The binder covers a mostly helical surface of dihydroneopterin aldolase from Pseudomonadota, where nonpolar side chains and loop residues lie among many charged groups. It is an 84-residue minibinder that meets this surface with its first two helices. All structures and outcomes described here are computed, and none comes from a binding measurement.

Target sequence: MDIIFLREVRADTVIGVYDWERKAAQTIEIDLEIGIPSDTPCHSDDIGDTIHYGVVVERLRQSLEEQHFLLLEALAEHIAQMVREEFGAPWVRVAVTKLGILPGVKRVGVQIERGHRPN

Starting binder sequence: SPEEREKLRAYIDRVGHRQARFLVRKTPPGDREEARRRFFRSLVRLMLPVLGPEPGESAEEFERELRRRAERVWDRAEREVAAE

Predicted complex (target, then binder):
Amino acid sequence: MDIIFLREVRADTVIGVYDWERKAAQTIEIDLEIGIPSDTPCHSDDIGDTIHYGVVVERLRQSLEEQHFLLLEALAEHIAQMVREEFGAPWVRVAVTKLGILPGVKRVGVQIERGHRPN
Amino acid sequence: SPEEREKLRAYIDRVGHRQARFLVRKTPPGDREEARRRFFRSLVRLMLPVLGPEPGESAEEFERELRRRAERVWDRAEREVAAE
Repeated sequence: MDIIFLREVRADTVIGVYDWERKAAQTIEIDLEIGIPSDTPCHSDDIGDTIHYGVVVERLRQSLEEQHFLLLEALAEHIAQMVREEFGAPWVRVAVTKLGILPGVKRVGVQIERGHRPN
Repeated sequence: SPEEREKLRAYIDRVGHRQARFLVRKTPPGDREEARRRFFRSLVRLMLPVLGPEPGESAEEFERELRRRAERVWDRAEREVAAE
């Protein structure tokens, strides 16, 4: 299966359960891997046969402005659902990372995988 | 080029169409007007940074056309979900 990947995508959103987190946006990092539905794009060179990563980034940032989450797991689930439902991706892996949130821990996050990974 | 722009516009319409179908399926009929309005704003906001107005097209004309497209996308999604 061919994969489109996006690494270290920065996005601003309200995330977390603490009062200070509810009142101001944080910059988070998103890593995203998206399975391509078929190998047709490799043969056709047609934008209609693939997933346009530029549109994914725009939709991703927009969606996190429109809806805020308490838990990283819920935010990651939202991203996975958005990519699978809106872009028709059969499989996706999502990692969401907060930076510098704990003393001595530079990065804290969750990683999820959703959908069916074709052979 | 005008051809590339139209292909990208059609791609974004397909993304919006999938989004609209999802929203229609999960939204009770009594709440769909609200979901429809939010969808219009969402799709227009998605198109603006990706497409932009053509040379000689005013921002007002461009946004009006985007809204008409979003309305057609939603109406099609409603018909399709209703036929399921």

Each step makes one or two swaps in the template, the best design up to that point, and is compared with it. Swaps always refer to binder residues.

Step 1 is A82E, in helix 3, where the alanine makes no lasting contact with the target. Following this swap, predicted binding is essentially unaltered. The glutamate also stays clear of the target, which probably explains the indifference, and the starting design remains the template.

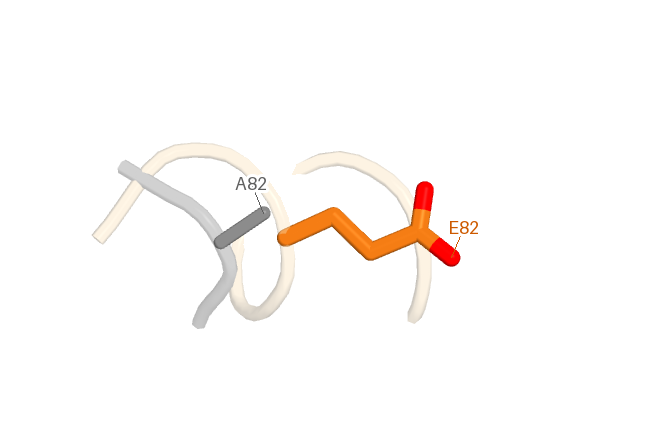
Close-up of A82E, with no target residue near enough to draw; in these views the old side chain is gray, the new one orange and target residues blue. Here and below, any dashes link polar atoms that lie close in one sampled model; the description keeps to bonds found in a majority of the models.

Step 2 is Q19L, in helix 1, where the glutamine rests against target E86. Predicted binding after the swap is about the same. Leucine keeps that contact, binder I12 comes against target V55, and the side-chain hydrogen bond of binder S42 moves from target Q62 to E66. The amide at position 19 appears dispensable, but leucine offers no advantage and is not retained.

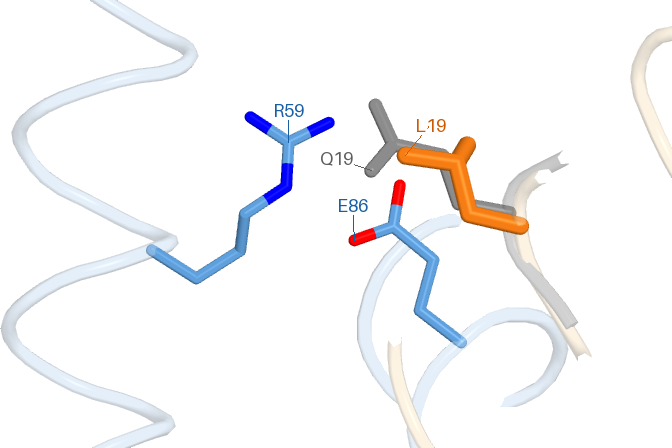
Close-up of Q19L with target R59 and E86.

Step 3 combines Y11F and R45L. In helix 1, Y11 lies against target I51, H52 and V55 and hydrogen-bonds to the H52 backbone. In helix 2, R45 leans on target Q62 and forms salt bridges with E65 and E66. With these swaps, the predicted interaction is undermined, and the binder can no longer be placed reliably. Phenylalanine lacks the tyrosine hydroxyl and leucine lacks the charge, so either lost polar interaction could be responsible. Neither swap is kept.

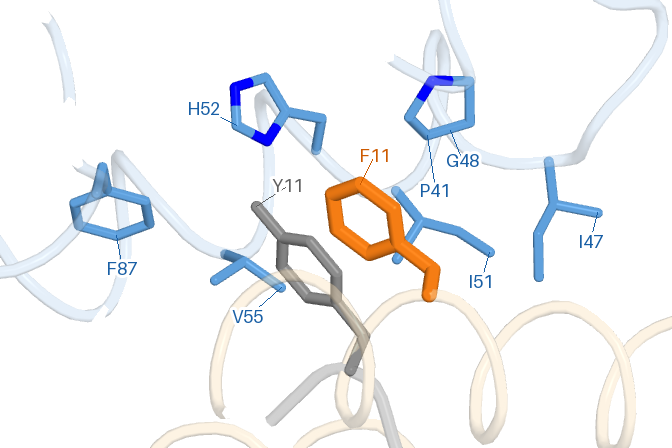
Close-up of Y11F with target P41, I47, G48, I51, H52, V55 and F87.

Step 4 pairs Q19M and K26R, both in helix 1. Q19 touches target E86, while K26 has no persistent partner. Predicted affinity increases relative to the template. M19 reaches target R59 as well as E86, R26 grazes target Q81, and binder S42 again trades its side-chain hydrogen bond to Q62 for one to E66. Flexible methionine may fit along the aliphatic parts of the two charged side chains, although this step alone cannot divide the credit. Both swaps enter the template.

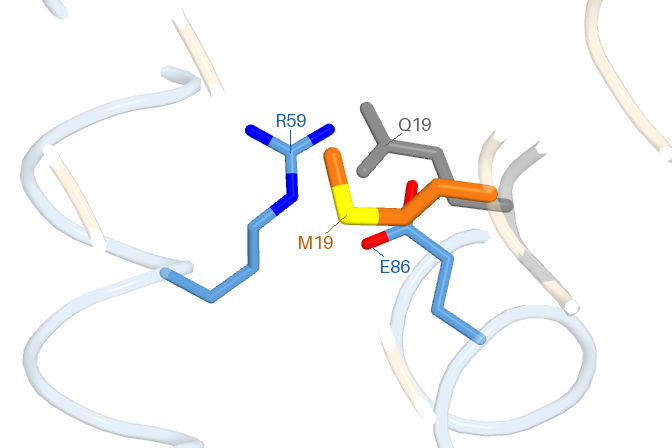
Close-up of Q19M with target R59 and E86.

Step 5 introduces R18F and M19F in helix 1, where R18 lies against target E86 and F87, and M19 against R59 and E86. The predicted outcome is a large loss of affinity, and the model finds no dependable binding position. Adjacent rigid rings may be too bulky here, and a positive charge is also removed from beside an acidic patch. The template is unchanged.

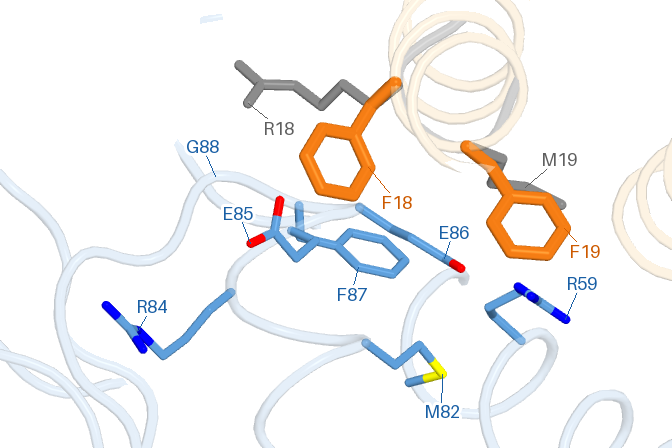
Close-up of R18F and M19F, laid onto the earlier design's pose, with target R59, M82, R84, E85, E86, F87 and G88.

Step 6 makes L8A and Y11I in helix 1. L8 brushes target I47, H52 and V55, and Y11 has its contacts with I51, H52 and V55, including the backbone hydrogen bond. Following these swaps, predicted binding is greatly reduced, leaving the arrangement of the complex uncertain. Both side chains shrink, which probably leaves this patch poorly filled, and isoleucine cannot replace the hydroxyl. Both variants lacking Y11 fare badly, though each carries a second swap. The pair is discarded.

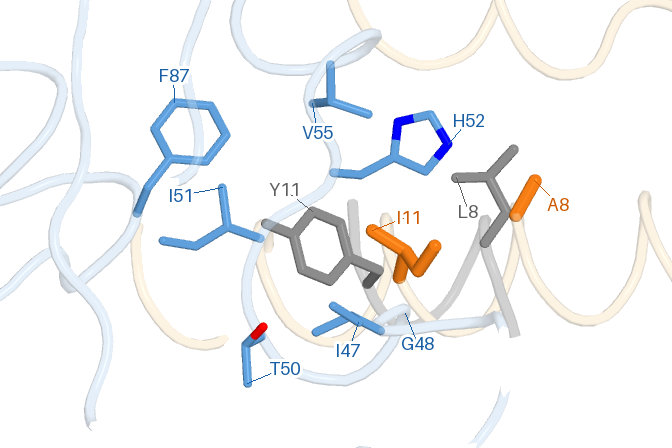
Close-up of Y11I and L8A with target I47, G48, T50, I51, H52, V55 and F87.

Step 7 is S42Y, in helix 2. The serine hydrogen-bonds to target E66 and, through its backbone, to Q62. Predicted binding after the swap is weaker, and no trustworthy pose emerges. Because the binder backbone approaches the target closely here, a large ring plausibly has too little room. Serine stays.

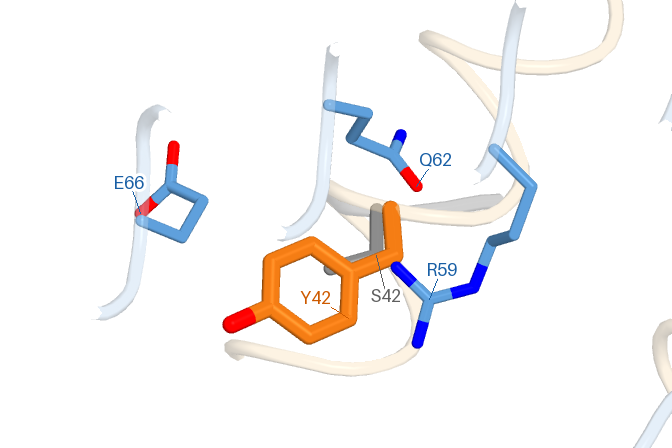
Close-up of S42Y with target R59, Q62 and E66.

Step 8 is R26A, which removes a helix 1 arginine that only skims target Q81. The predicted interaction is largely undisturbed. Alanine makes no regular contact, so R26 seems to contribute little in this template, pointing to M19 as the likelier source of the gain in step 4. The template keeps R26.

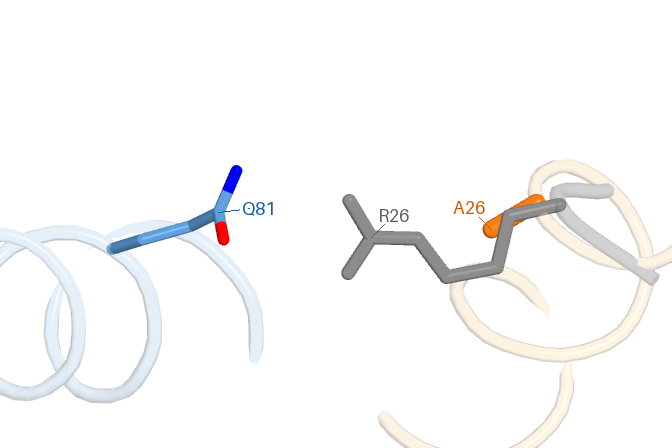
Close-up of R26A with target Q81.

Step 9 combines L8R and M19K in helix 1. L8 lightly contacts target I47, H52 and V55, and M19 lies against R59 and E86. Predicted affinity decreases sharply from that of the template, and the binder's placement becomes unreliable. Arginine brings charge to a fairly nonpolar patch, while lysine, although near target E86, may be repelled by R59. Either could account for the loss, and neither is adopted.

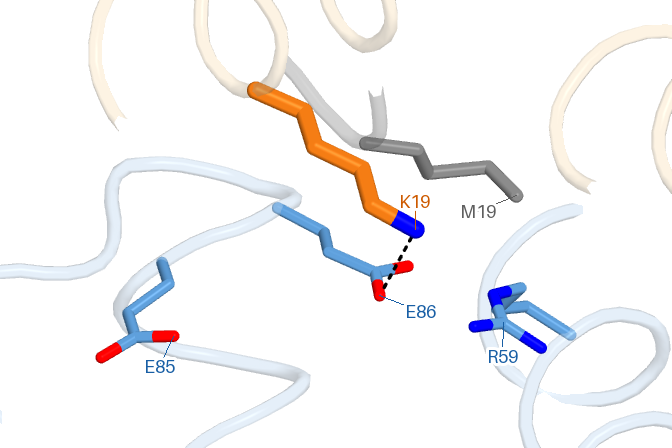
Close-up of M19K with target R59, E85 and E86.

Step 10 is V50M, in helix 2, where the valine only just reaches target V55 and E58. The predicted outcome is a gain of affinity. Methionine settles against both residues, suggesting that its longer nonpolar chain fills space that valine leaves open. The gain belongs to this single swap, which joins the template.

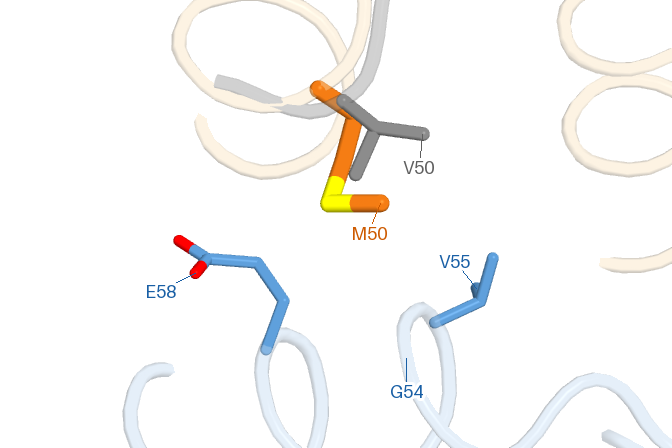
Close-up of V50M with target G54, V55 and E58.

Step 11 is L46V, in helix 2, where the leucine sits against target V55, E58 and R59. Following the swap, predicted binding is greatly reduced, and the complex cannot be modelled with confidence. Valine is also nonpolar, but it is shorter and less favorable in a helix, so it probably fails to reach into this site. L46 stays.

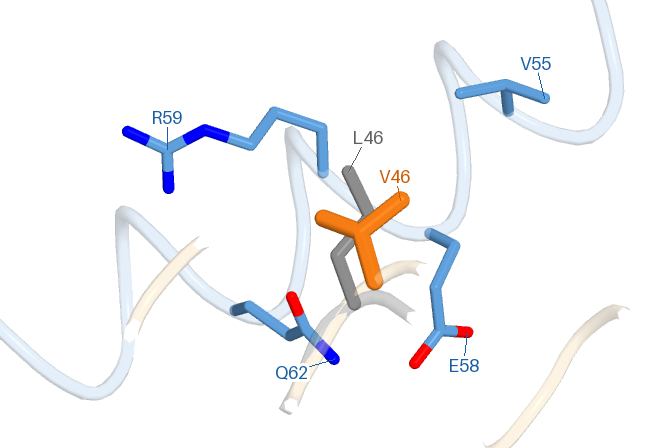
Close-up of L46V with target V55, E58, R59 and Q62.

Step 12 pairs I12Y in helix 1 with S42L in helix 2. I12 touches target V55, and S42 hydrogen-bonds to target Q62 and E66. Predicted binding after these swaps is much weaker. Y12 still meets V55, and L42 keeps the backbone bond to Q62 and rests against Q62 and E66, but cannot hydrogen-bond to E66. Binder K7 gains a salt bridge with target D46, while binder Y11, R45 and P49 lose their links to target F87, E66 and E58, respectively. The added bulk may shift the binder, consistent with step 7, though either swap could be the cause. Both are dropped.

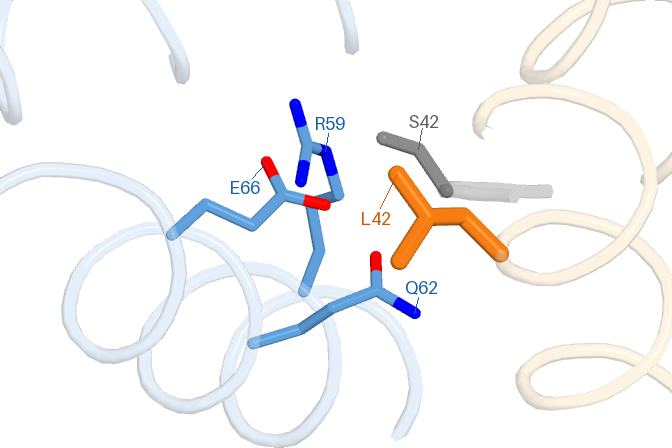
Close-up of S42L with target R59, Q62 and E66.

Step 13 makes F22V in helix 1 and P49A in helix 2. F22 lies against target Q81 and E85, and P49 against target E58. With these swaps, the predicted interaction is reinforced. V22 touches only E85, and A49 keeps the E58 contact. Binder R26 gains a salt bridge with target E85 and M50 reaches target G54, while R45 loses its bridge to E66 and L46 its contact with R59. Removing the ring may give R26 access to E85, and removing proline may regularize the helix, but the effects are not separated. Both swaps are carried forward.

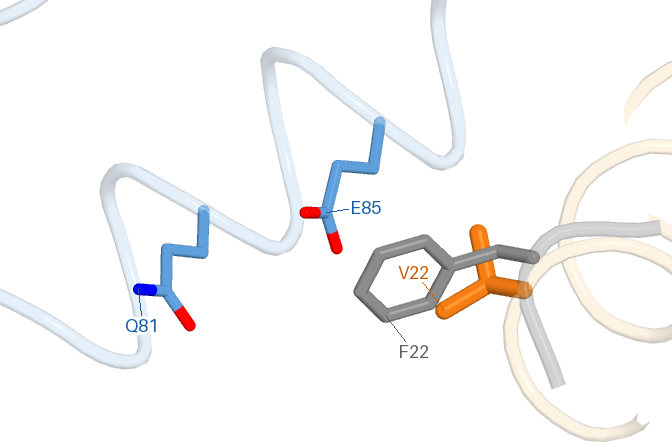
Close-up of F22V with target Q81 and E85.

Step 14 introduces L46Q and A49S in helix 2, where L46 contacts target V55 and E58, and A49 contacts E58. Predicted affinity decreases steeply relative to the template. Q46 hydrogen-bonds to the V55 backbone, and S49 both touches and hydrogen-bonds to E58. These bonds apparently do not repay the loss of leucine's nonpolar contacts, in line with step 11, although serine may share the blame. The template stands.

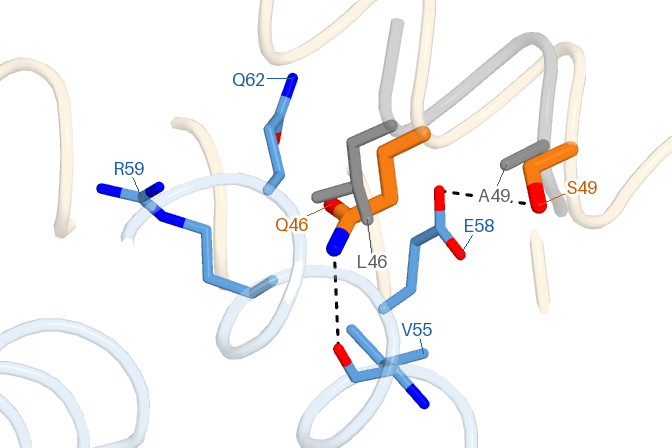
Close-up of L46Q and A49S with target V55, E58, R59 and Q62.

Step 15 is R14N, in helix 1, where the arginine has only marginal contact with target G48. The predicted outcome is no appreciable change in affinity. Asparagine has no consistent partner, and binder L46 regains target R59. Position 14 appears peripheral, and the swap is not kept.

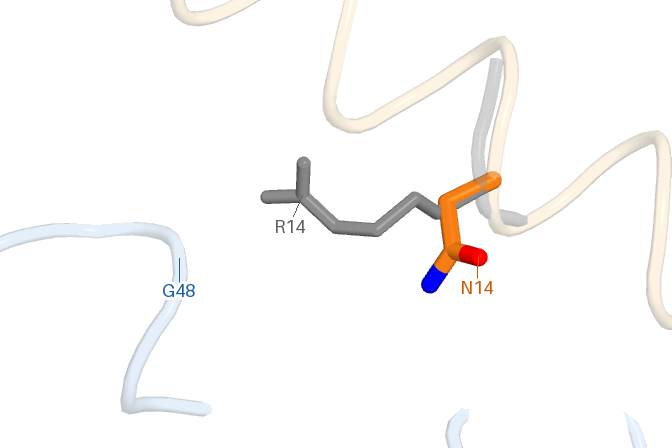
Close-up of R14N with target G48.

Step 16 combines V22R in helix 1 with F40L in helix 2. V22 touches target E85, whereas F40 has no stable target contact. Following these swaps, predicted binding is enhanced. R22 lies along target Q81 and E85 and forms salt bridges with E85 and E86, and binder L46 recovers target R59. L40 stays out of the interface. Charge complementarity at position 22 is the likelier explanation, but an indirect effect of L40 is not excluded. Both swaps are retained.

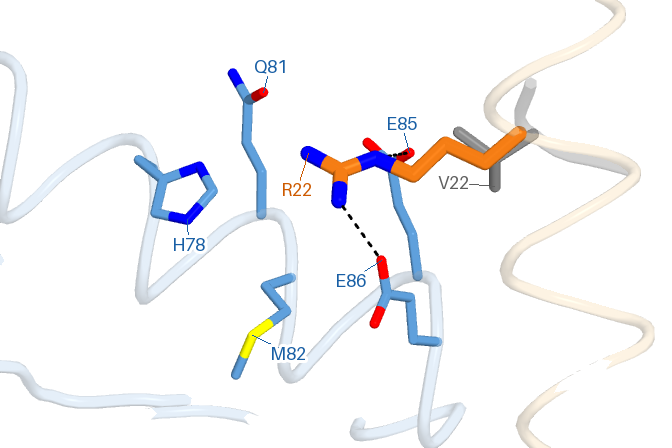
Close-up of V22R with target H78, Q81, M82, E85 and E86.

This last template is the best design overall, carrying Q19M, F22R, K26R, F40L, P49A and V50M. Its predicted binding is far better than that of the starting design, and its interface is modelled with confidence.

Final binder sequence: SPEEREKLRAYIDRVGHRMARRLVRRTPPGDREEARRRFLRSLVRLMLAMLGPEPGESAEEFERELRRRAERVWDRAEREVAAE

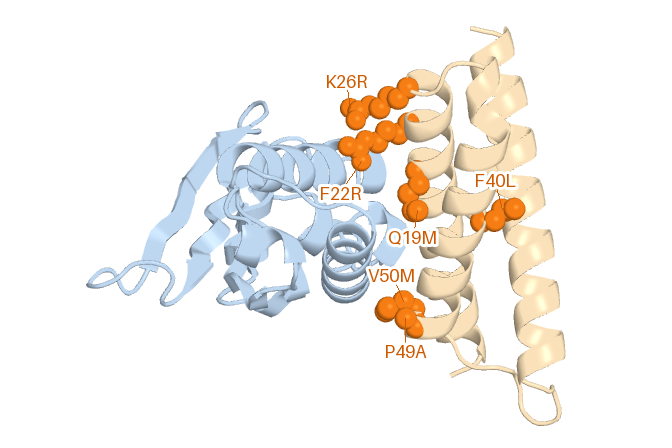
The final complex, with the target pale blue, the binder pale orange and side chains that differ from the start shown as orange spheres.

The predictions favor nonpolar side chains of sufficient reach around target V55, with leucine at binder position 46 and methionine at 50, accompanied by L8, I12 and A49. They favor keeping Y11, whose ring meets target I51, H52, V55 and F87 and which hydrogen-bonds to the H52 backbone. Methionine suits position 19, against target R59 and E86, and small, polar serine suits position 42, near target Q62 and E66. The favored design meets the acidic patches with arginines: R22 and R26 at target E85, R22 also at E86, and R45 at E65. Binder positions 14 and 82 tolerate the swaps tried.

The clearest things to avoid are a shorter side chain at position 46 and a bulky one at 42. On the less direct evidence of paired swaps, the predictions also disfavor replacing Y11, L8 or R45, putting aromatic rings at 12, 18 and 19 or lysine at 19, and exchanging the nonpolar contacts at 46 and 49 for hydrogen bonds.